Ranked variants of a minibinder against glucosamine 6-phosphate N-acetyltransferase 2

The target was glucosamine 6-phosphate N-acetyltransferase 2 from Caudoviricetes.

Target sequence: MKFILALSSTDPALKGYESALLKMIQTMDKREATYWKKSANLDILTEEMKCSSLSERWVDNTNILILLVKDSPIGFVEFTSTVGNSGARWLSICYLYVNRTYRGLGYGSALVDQVRNFAKIQQVDQLSLSVHASNKRANKFYKKYGFKEQTKYFTIKP

Starting binder sequence: MSKEALERLVRTAQAMVREELLPILPEKAVDELLEKVGEKIRSGVKRVKDLSDVIEDKVYEETGDFAAQQLADQIGRMVMRVVKAYRARS

Predicted structure:
Amino acid sequence: MKFILALSSTDPALKGYESALLKMIQTMDKREATYWKKSANLDILTEEMKCSSLSERWVDNTNILILLVKDSPIGFVEFTSTVGNSGARWLSICYLYVNRTYRGLGYGSALVDQVRNFAKIQQVDQLSLSVHASNKRANKFYKKYGFKEQTKYFTIKP
Amino acid sequence: MSKEALERLVRTAQAMVREELLPILPEKAVDELLEKVGEKIRSGVKRVKDLSDVIEDKVYEETGDFAAQQLADQIGRMVMRVVKAYRARS
Repeated sequence: MKFILALSSTDPALKGYESALLKMIQTMDKREATYWKKSANLDILTEEMKCSSLSERWVDNTNILILLVKDSPIGFVEFTSTVGNSGARWLSICYLYVNRTYRGLGYGSALVDQVRNFAKIQQVDQLSLSVHASNKRANKFYKKYGFKEQTKYFTIKP
Repeated sequence: MSKEALERLVRTAQAMVREELLPILPEKAVDELLEKVGEKIRSGVKRVKDLSDVIEDKVYEETGDFAAQQLADQIGRMVMRVVKAYRARS
């Protein structure tokens, strides 16, 4: 298996992979939009997030690692670098995608391993993520991988 | 972009922020934050950090939780994706 690291929407490393990456990102954007409530109107939000190119979709400080198996792009991880108000340096995983037919074969872990190695080389203070509590698959995956839950928010209606 | 398109963008972005934070923060605090988010968007915000800093400050002010930065970055990124999409189509 091979990995392609892209640090911008115009990264030469993306040549030949742009359409496949955009399709995988659009799949994840659609899944993310399903968590939005009716006040944000799911169909409108999905349409507003539609992109015809990576440059339209790519926000600043985005890094993407594409997973290739036999030269075929079958997954990616999107992660960011940030500096918090305390000056702490973070990498945060935003999206982790593996094609459905390749799931359960360790490819998700392989993508996270690469991000973790990048974090180590860059000497960042934390590699972190947030997962919606209702996303049972992602919660199970990250817990099994070894991520430790740091914080919970609990709410109650008065 | 037209004044009408800008205000639709602002309302959409505010709805996204409200949906994520109303379960966690008092409604008054959320309303104050939404005004600041609207101001950033109307002023032509270009960086995720310029949105996420405003969100982080409000979440930390109300909760004291050091994880406010991560939640704020997540929300700010989603909002900025919508902002970019609107600007590209305007």

All structures and effects on binding described here were computed from a model's assessment of the interface, and none was measured.

The first design carried the binder mutation D53->N and scored about level with the start. In helix 3, D53 had made no lasting contact with the target, while N53 formed a backbone hydrogen bond to target N85. The added bond brought no clear predicted benefit, and the starting design remained the current lead.

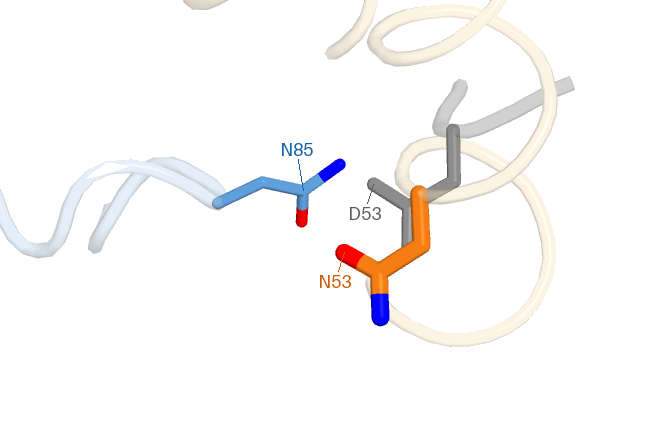
D53->N beside target N85, with the old side chain in gray, the new one in orange and the target's residues in blue. Here and below, any dashes link polar atoms that lie close in one sampled model; the text follows the consensus of the predictions, so the two can differ.

D65->S was predicted to be tolerated. This binder loop residue had only grazed target T151 and Y153, and serine made no persistent contact, so there was probably little to lose. The mutation was not kept.

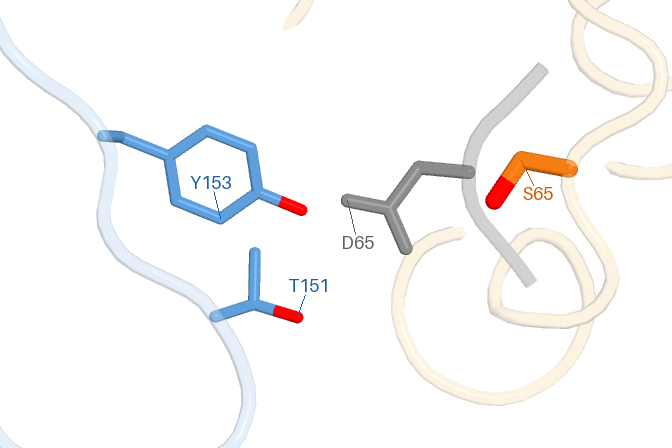
D65->S with target T151 and Y153.

A67->L, in helix 4, made the design more likely to bind, by the model. Alanine had scarcely reached target T151, whereas leucine packed against target W90, Q150 and T151. The longer hydrophobic side chain plausibly filled space beside the tryptophan ring that a methyl group could not. Binder D53, E56 and Q69 also gained contacts around the target's G84 to A88 stretch. This design became the current lead.

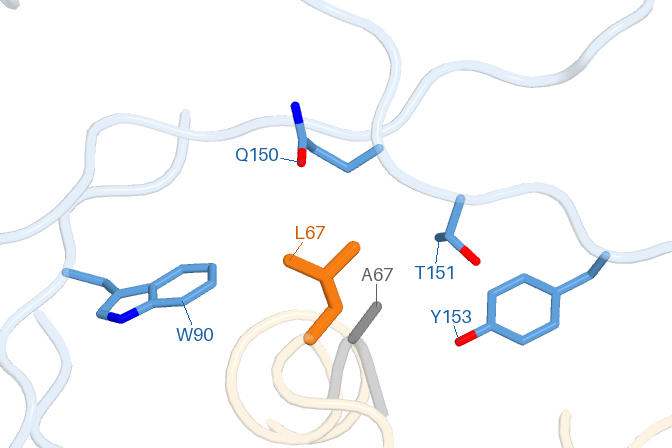
A67->L with target W90, Q150, T151 and Y153.

Adding D73->F to the current lead was predicted to be severely damaging. In helix 4, D73 had hydrogen-bonded to target N61 and T80 and rested against target T82. With phenylalanine there, the model could not place the binder reliably. Losing those hydrogen bonds while adding a bulky ring may have been too much for this particular sequence, but there were no trustworthy new contacts to confirm it.

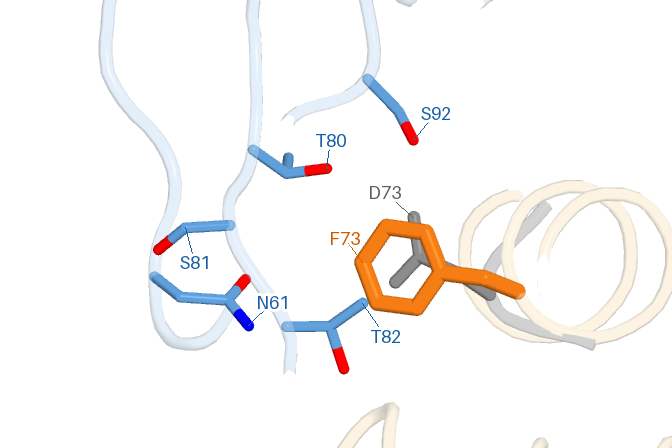
D73->F with target N61, T80, S81, T82 and S92.

The design with F66->P scored below the current lead. F66, at the beginning of binder helix 4, had lain against target W90, and proline kept no regular contact with the target. Binder D73 also lost its contacts with target N61 and T82. The aromatic ring appeared to supply useful packing in this pose, and it was retained.

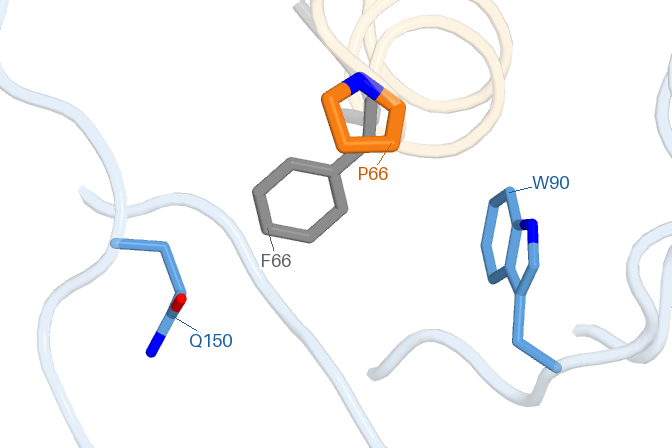
F66->P with target W90 and Q150.

E19->H and Y86->A, made together, were predicted to leave binding about unchanged. In helix 1, E19 had leaned on target K38, while H19 hydrogen-bonded to target Y35 and S39 and packed against target W36, S39 and A40. In helix 4, Y86 had no consistent contact in the current lead, and alanine only brushed target E48. Losses elsewhere, including the bond from binder D73 to target N61, may have offset the histidine's gains, though the two mutations could not be judged separately. The current lead was unchanged.

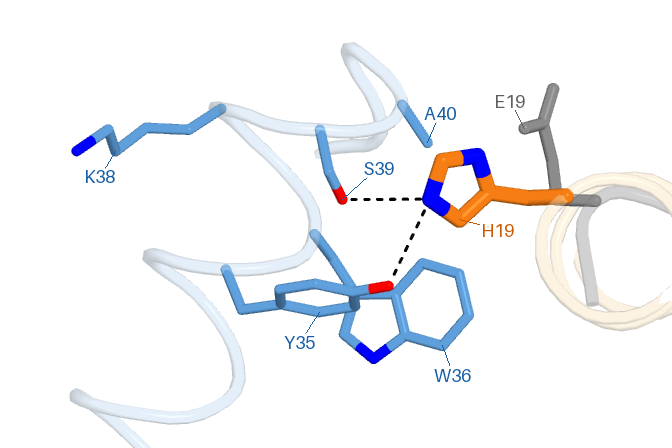
E19->H with target Y35, W36, K38, S39 and A40.

D65->E was predicted to destabilize the complex greatly. In the current lead, binder D65 hydrogen-bonded to target Y153, but glutamate found no stable partner. Neighboring binder residues F66 and L67 both came away from target W90 as well. Since the charge was the same, the extra methylene group was the likely problem, perhaps disturbing the loop that led into helix 4.

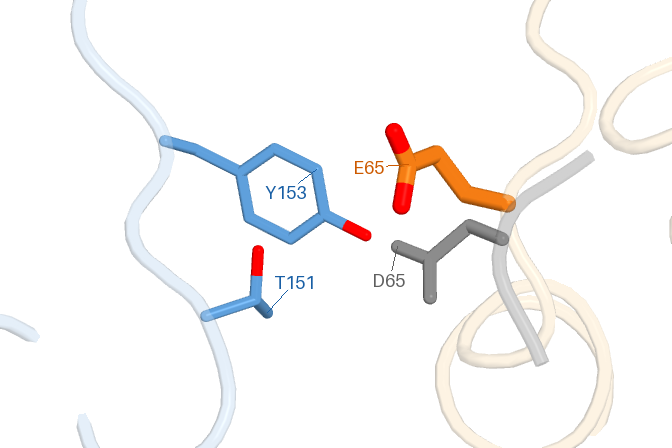
D65->E with target T151 and Y153.

With D73->Y, the binder was less likely to bind, by the model. Tyrosine still touched target T82 but did not reproduce the aspartate's hydrogen bonds to target N61 and T80. The predicted penalty was smaller than for phenylalanine, yet neither ring, introduced alone, made up for the small polar side chain.

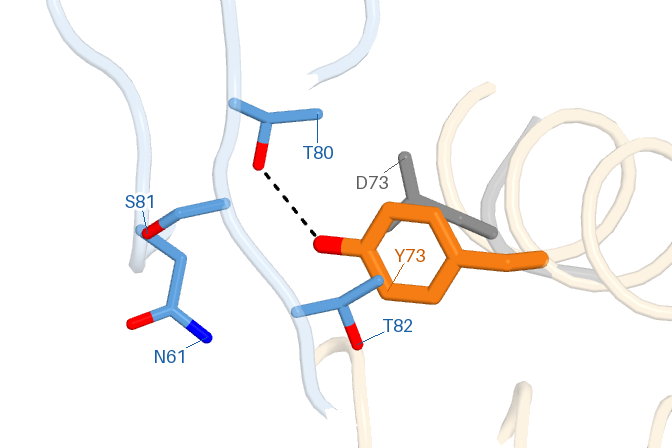
D73->Y with target N61, T80, S81 and T82.

D65->S, now made in the design containing L67, scored below the current lead. Serine again had no lasting contact, but this time it replaced an aspartate that hydrogen-bonded to target Y153. That probably explained the difference from the starting design, where the aspartate had been only loosely engaged. D65 stayed.

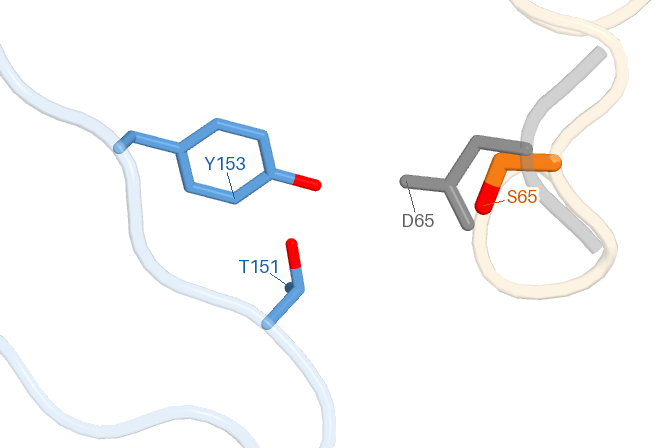
D65->S in the L67 design, with target T151 and Y153.

The mutation E56->D in binder helix 3 was predicted to be damaging. Glutamate had packed along target G84 and N85 and hydrogen-bonded to the N85 backbone. Aspartate still made a hydrogen bond to N85 but lost the packing, and binder D53 and D57 lost their own bonds to that residue. The shorter side chain seemed unable to cover the same target surface.

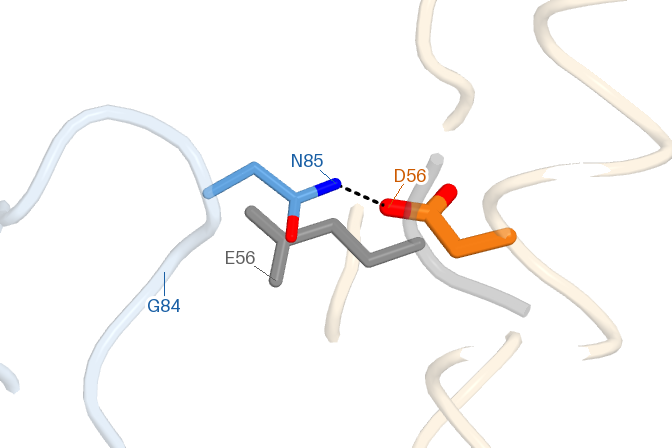
Binder E56->D with target G84 and N85.

Q69->Y, in helix 4, was predicted to destabilize the complex. Glutamine had hydrogen-bonded to the backbone of target T82 and A88 and to the T82 side chain, while lying against target G84 and W90. Tyrosine packed against target T82 and W90 and bonded to target S128 instead, and binder Q70 lost its contact with W90. A rigid ring with one hydroxyl was probably a poor substitute for a flexible amide that could reach the target's backbone.

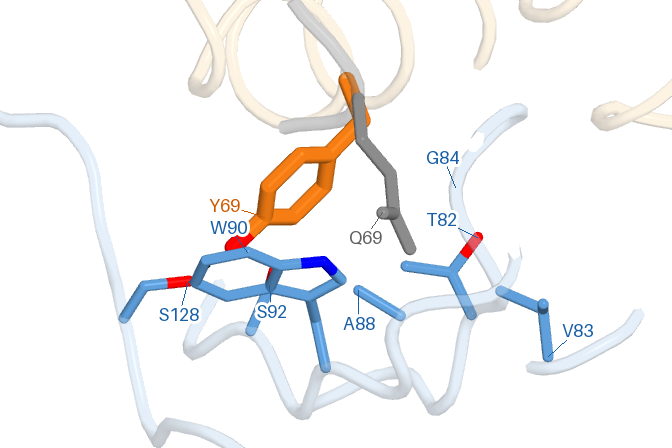
Q69->Y with target T82, V83, G84, A88, W90, S92 and S128.

The design combining E19->H and D73->F scored above the current lead. Binder position 19 traded its contact with target K38 for packing against target W36, S39 and A40 and a hydrogen bond to S39, a patch suited to a ring that is both flat and polar. F73 gave up the aspartate's hydrogen bonds and lay against target T80 and T82, strand threonines whose methyl groups can support an aromatic ring. The binder also shifted on the target, bringing its A15 against target L42 and its E20 into a hydrogen bond with target Y35.

D73->F alone had scored far lower, and E19->H had given no gain alongside Y86->A, so the predicted benefit belonged to the pair. The histidine may have favored a pose in which the phenylalanine could fit. Both were carried forward with L67 as the current lead.

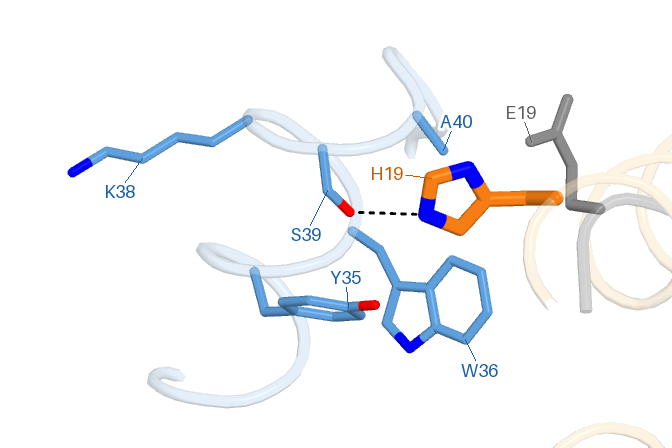
E19->H, from the design that also carried D73->F, with target Y35, W36, K38, S39 and A40.

R81->E with K84->M made the design far less likely to bind, by the model. In helix 4, R81 had formed a salt bridge with target D29 and a hydrogen bond with target Y95, and had packed against target R57 and V59. Binder K84 had hydrogen-bonded to the backbone of target S55 and W58 and touched target E56. No dependable arrangement was found for the variant. Although R81 sat near the like charge of target R57, reversing it would put an acid beside D29, and methionine could not donate the lysine's hydrogen bonds. Either mutation, or both, could have been responsible.

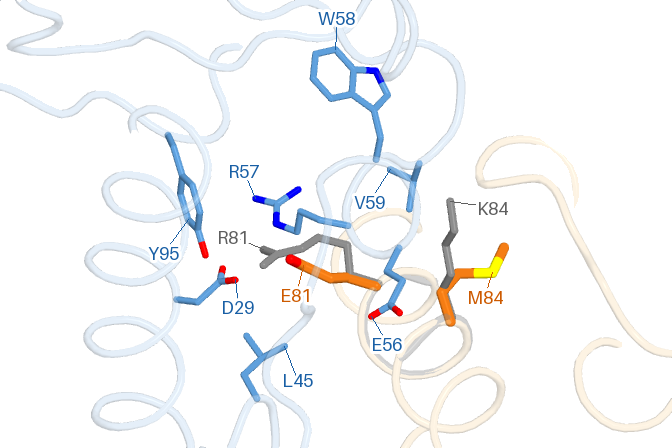
R81->E and K84->M, laid onto the earlier design's pose, with target D29, L45, E56, R57, W58, V59 and Y95.

A88->T, near the end of binder helix 4, scored below the current lead. Alanine and threonine both rested on target E56, so the local contacts did not explain the result. Contacts changed farther away, including the loss of those between binder Q69 and target N85, but the link was unclear.

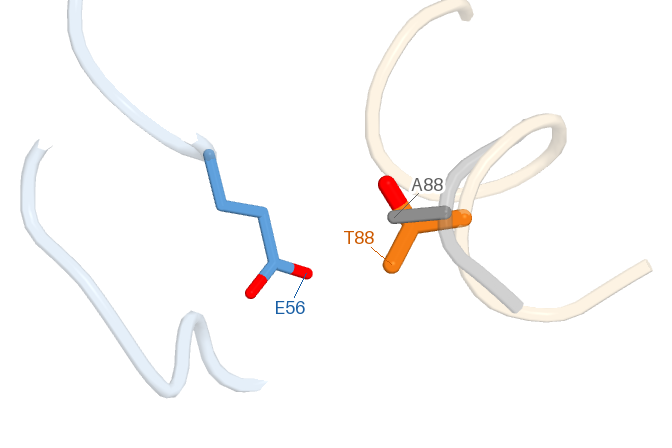
Binder A88->T with target E56.

Together, H19->L and V48->I were predicted to be highly damaging. Binder H19 had occupied the patch at target W36, S39 and A40, and binder V48, in helix 3, had packed against target V59 and D60 with a backbone hydrogen bond to D60. The variant's placement was too uncertain to read new contacts. Leucine could not keep the side-chain hydrogen bond to S39, and isoleucine might have crowded its site, but neither change was tested alone.

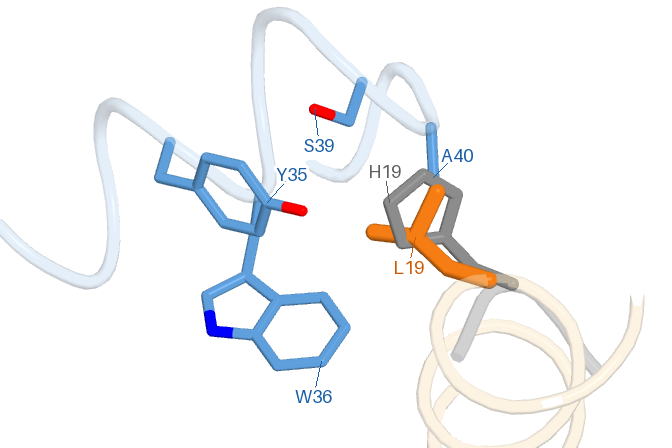
H19->L with target Y35, W36, S39 and A40.

The pair P23->L and F73->I scored far below the current lead. P23, in binder helix 1, had touched target T155, while binder F73 had covered target T80 and T82. Again the model settled on no convincing complex. Replacing proline could have reshaped helix 1, and branched isoleucine might have matched the threonines less well than a flat ring, but the share of each remained unknown.

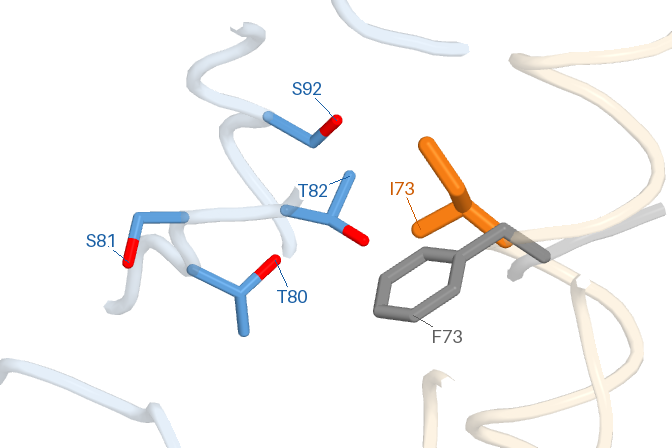
F73->I with target T80, S81, T82 and S92.

F66->P, made this time alongside H19, L67 and F73, was predicted to be advantageous. In the shifted pose, F66 no longer packed against target W90 and only skimmed target S86. Proline made light contact with W90, and binder L67 regained its packing on that ring, although binder R77 lost contact with target T80. Removing the phenylalanine probably cost little once it had left W90, and proline often suits the first turn of a helix. This design became the current lead.

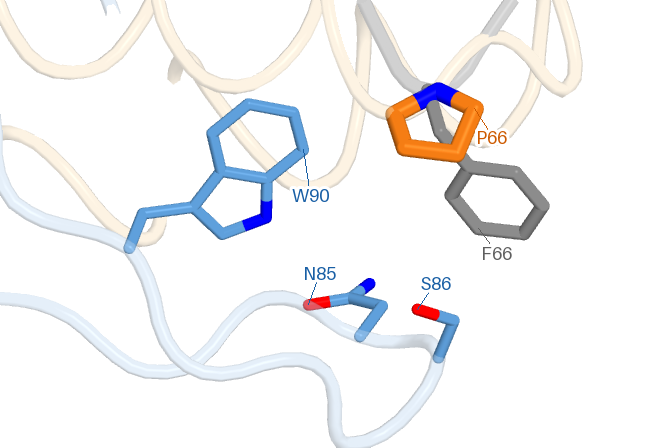
F66->P with target N85, S86 and W90.

A15->F, in helix 1, was predicted to destabilize the complex. Both side chains met target L42, but with phenylalanine, binder M16 lost its contact with L42, and binder V82 and R89 lost theirs with target I44 and M49, respectively. The large ring may have displaced useful packing, which new contacts with target E47 and E48 did not repay. Alanine was kept.

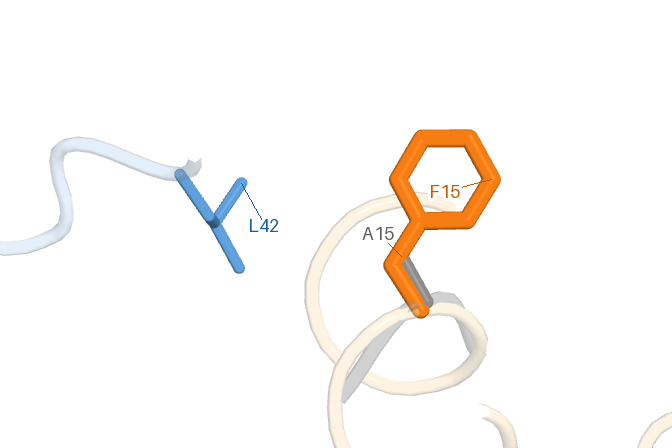
A15->F with target L42.

The best design overall carried E19->H, F66->P, A67->L and D73->F. It scored far above the start, and its interface was predicted with confidence.

Final binder sequence: MSKEALERLVRTAQAMVRHELLPILPEKAVDELLEKVGEKIRSGVKRVKDLSDVIEDKVYEETGDPLAQQLAFQIGRMVMRVVKAYRARS

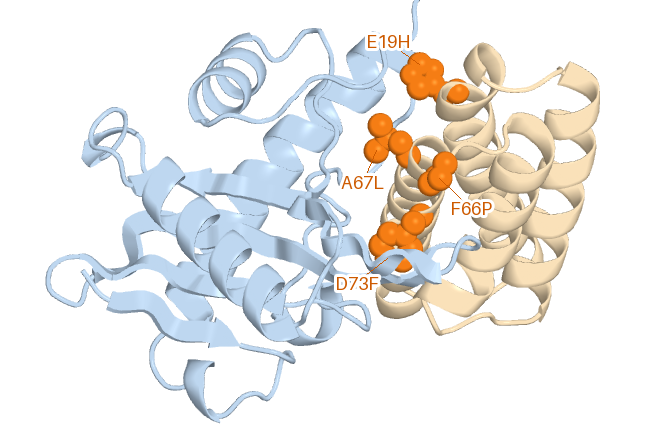
The whole final complex, with the target in pale blue, the binder in pale orange and the side chains that differ from the start as orange spheres.

The predictions favored a binder whose helix 4 carried most of the interface, supported by helices 1 and 3. They preferred leucine to alanine at binder position 67, against target W90 and Q150. They favored phenylalanine at 73, over target T80 and T82, when it came with histidine at 19, against target W36 and S39. Without that histidine, aspartate at 73 scored above both aromatic replacements. Proline at 66 was advantageous only in the pose where the phenylalanine it replaced had already left target W90.

The predictions also favored keeping polar side chains of particular length and shape, as tested before the pose shifted: binder D65 near target Y153, and binder E56 and Q69 near target G84. Positive charges at binder 81 and 84, facing target D29 and the backbone of target S55 and W58, were supported as a pair. Binder R77, with its salt bridge to target E78, and the hydrophobic contacts of binder M16, I24, M78 and V82 belonged to the final modelled interface but were never varied. The changes to avoid, by the model, were larger residues in place of binder A15 and A88, the seemingly mild swaps between aspartate and glutamate at 56 and 65, and the paired replacements tried at 81 and 84, 19 and 48, and 23 and 73.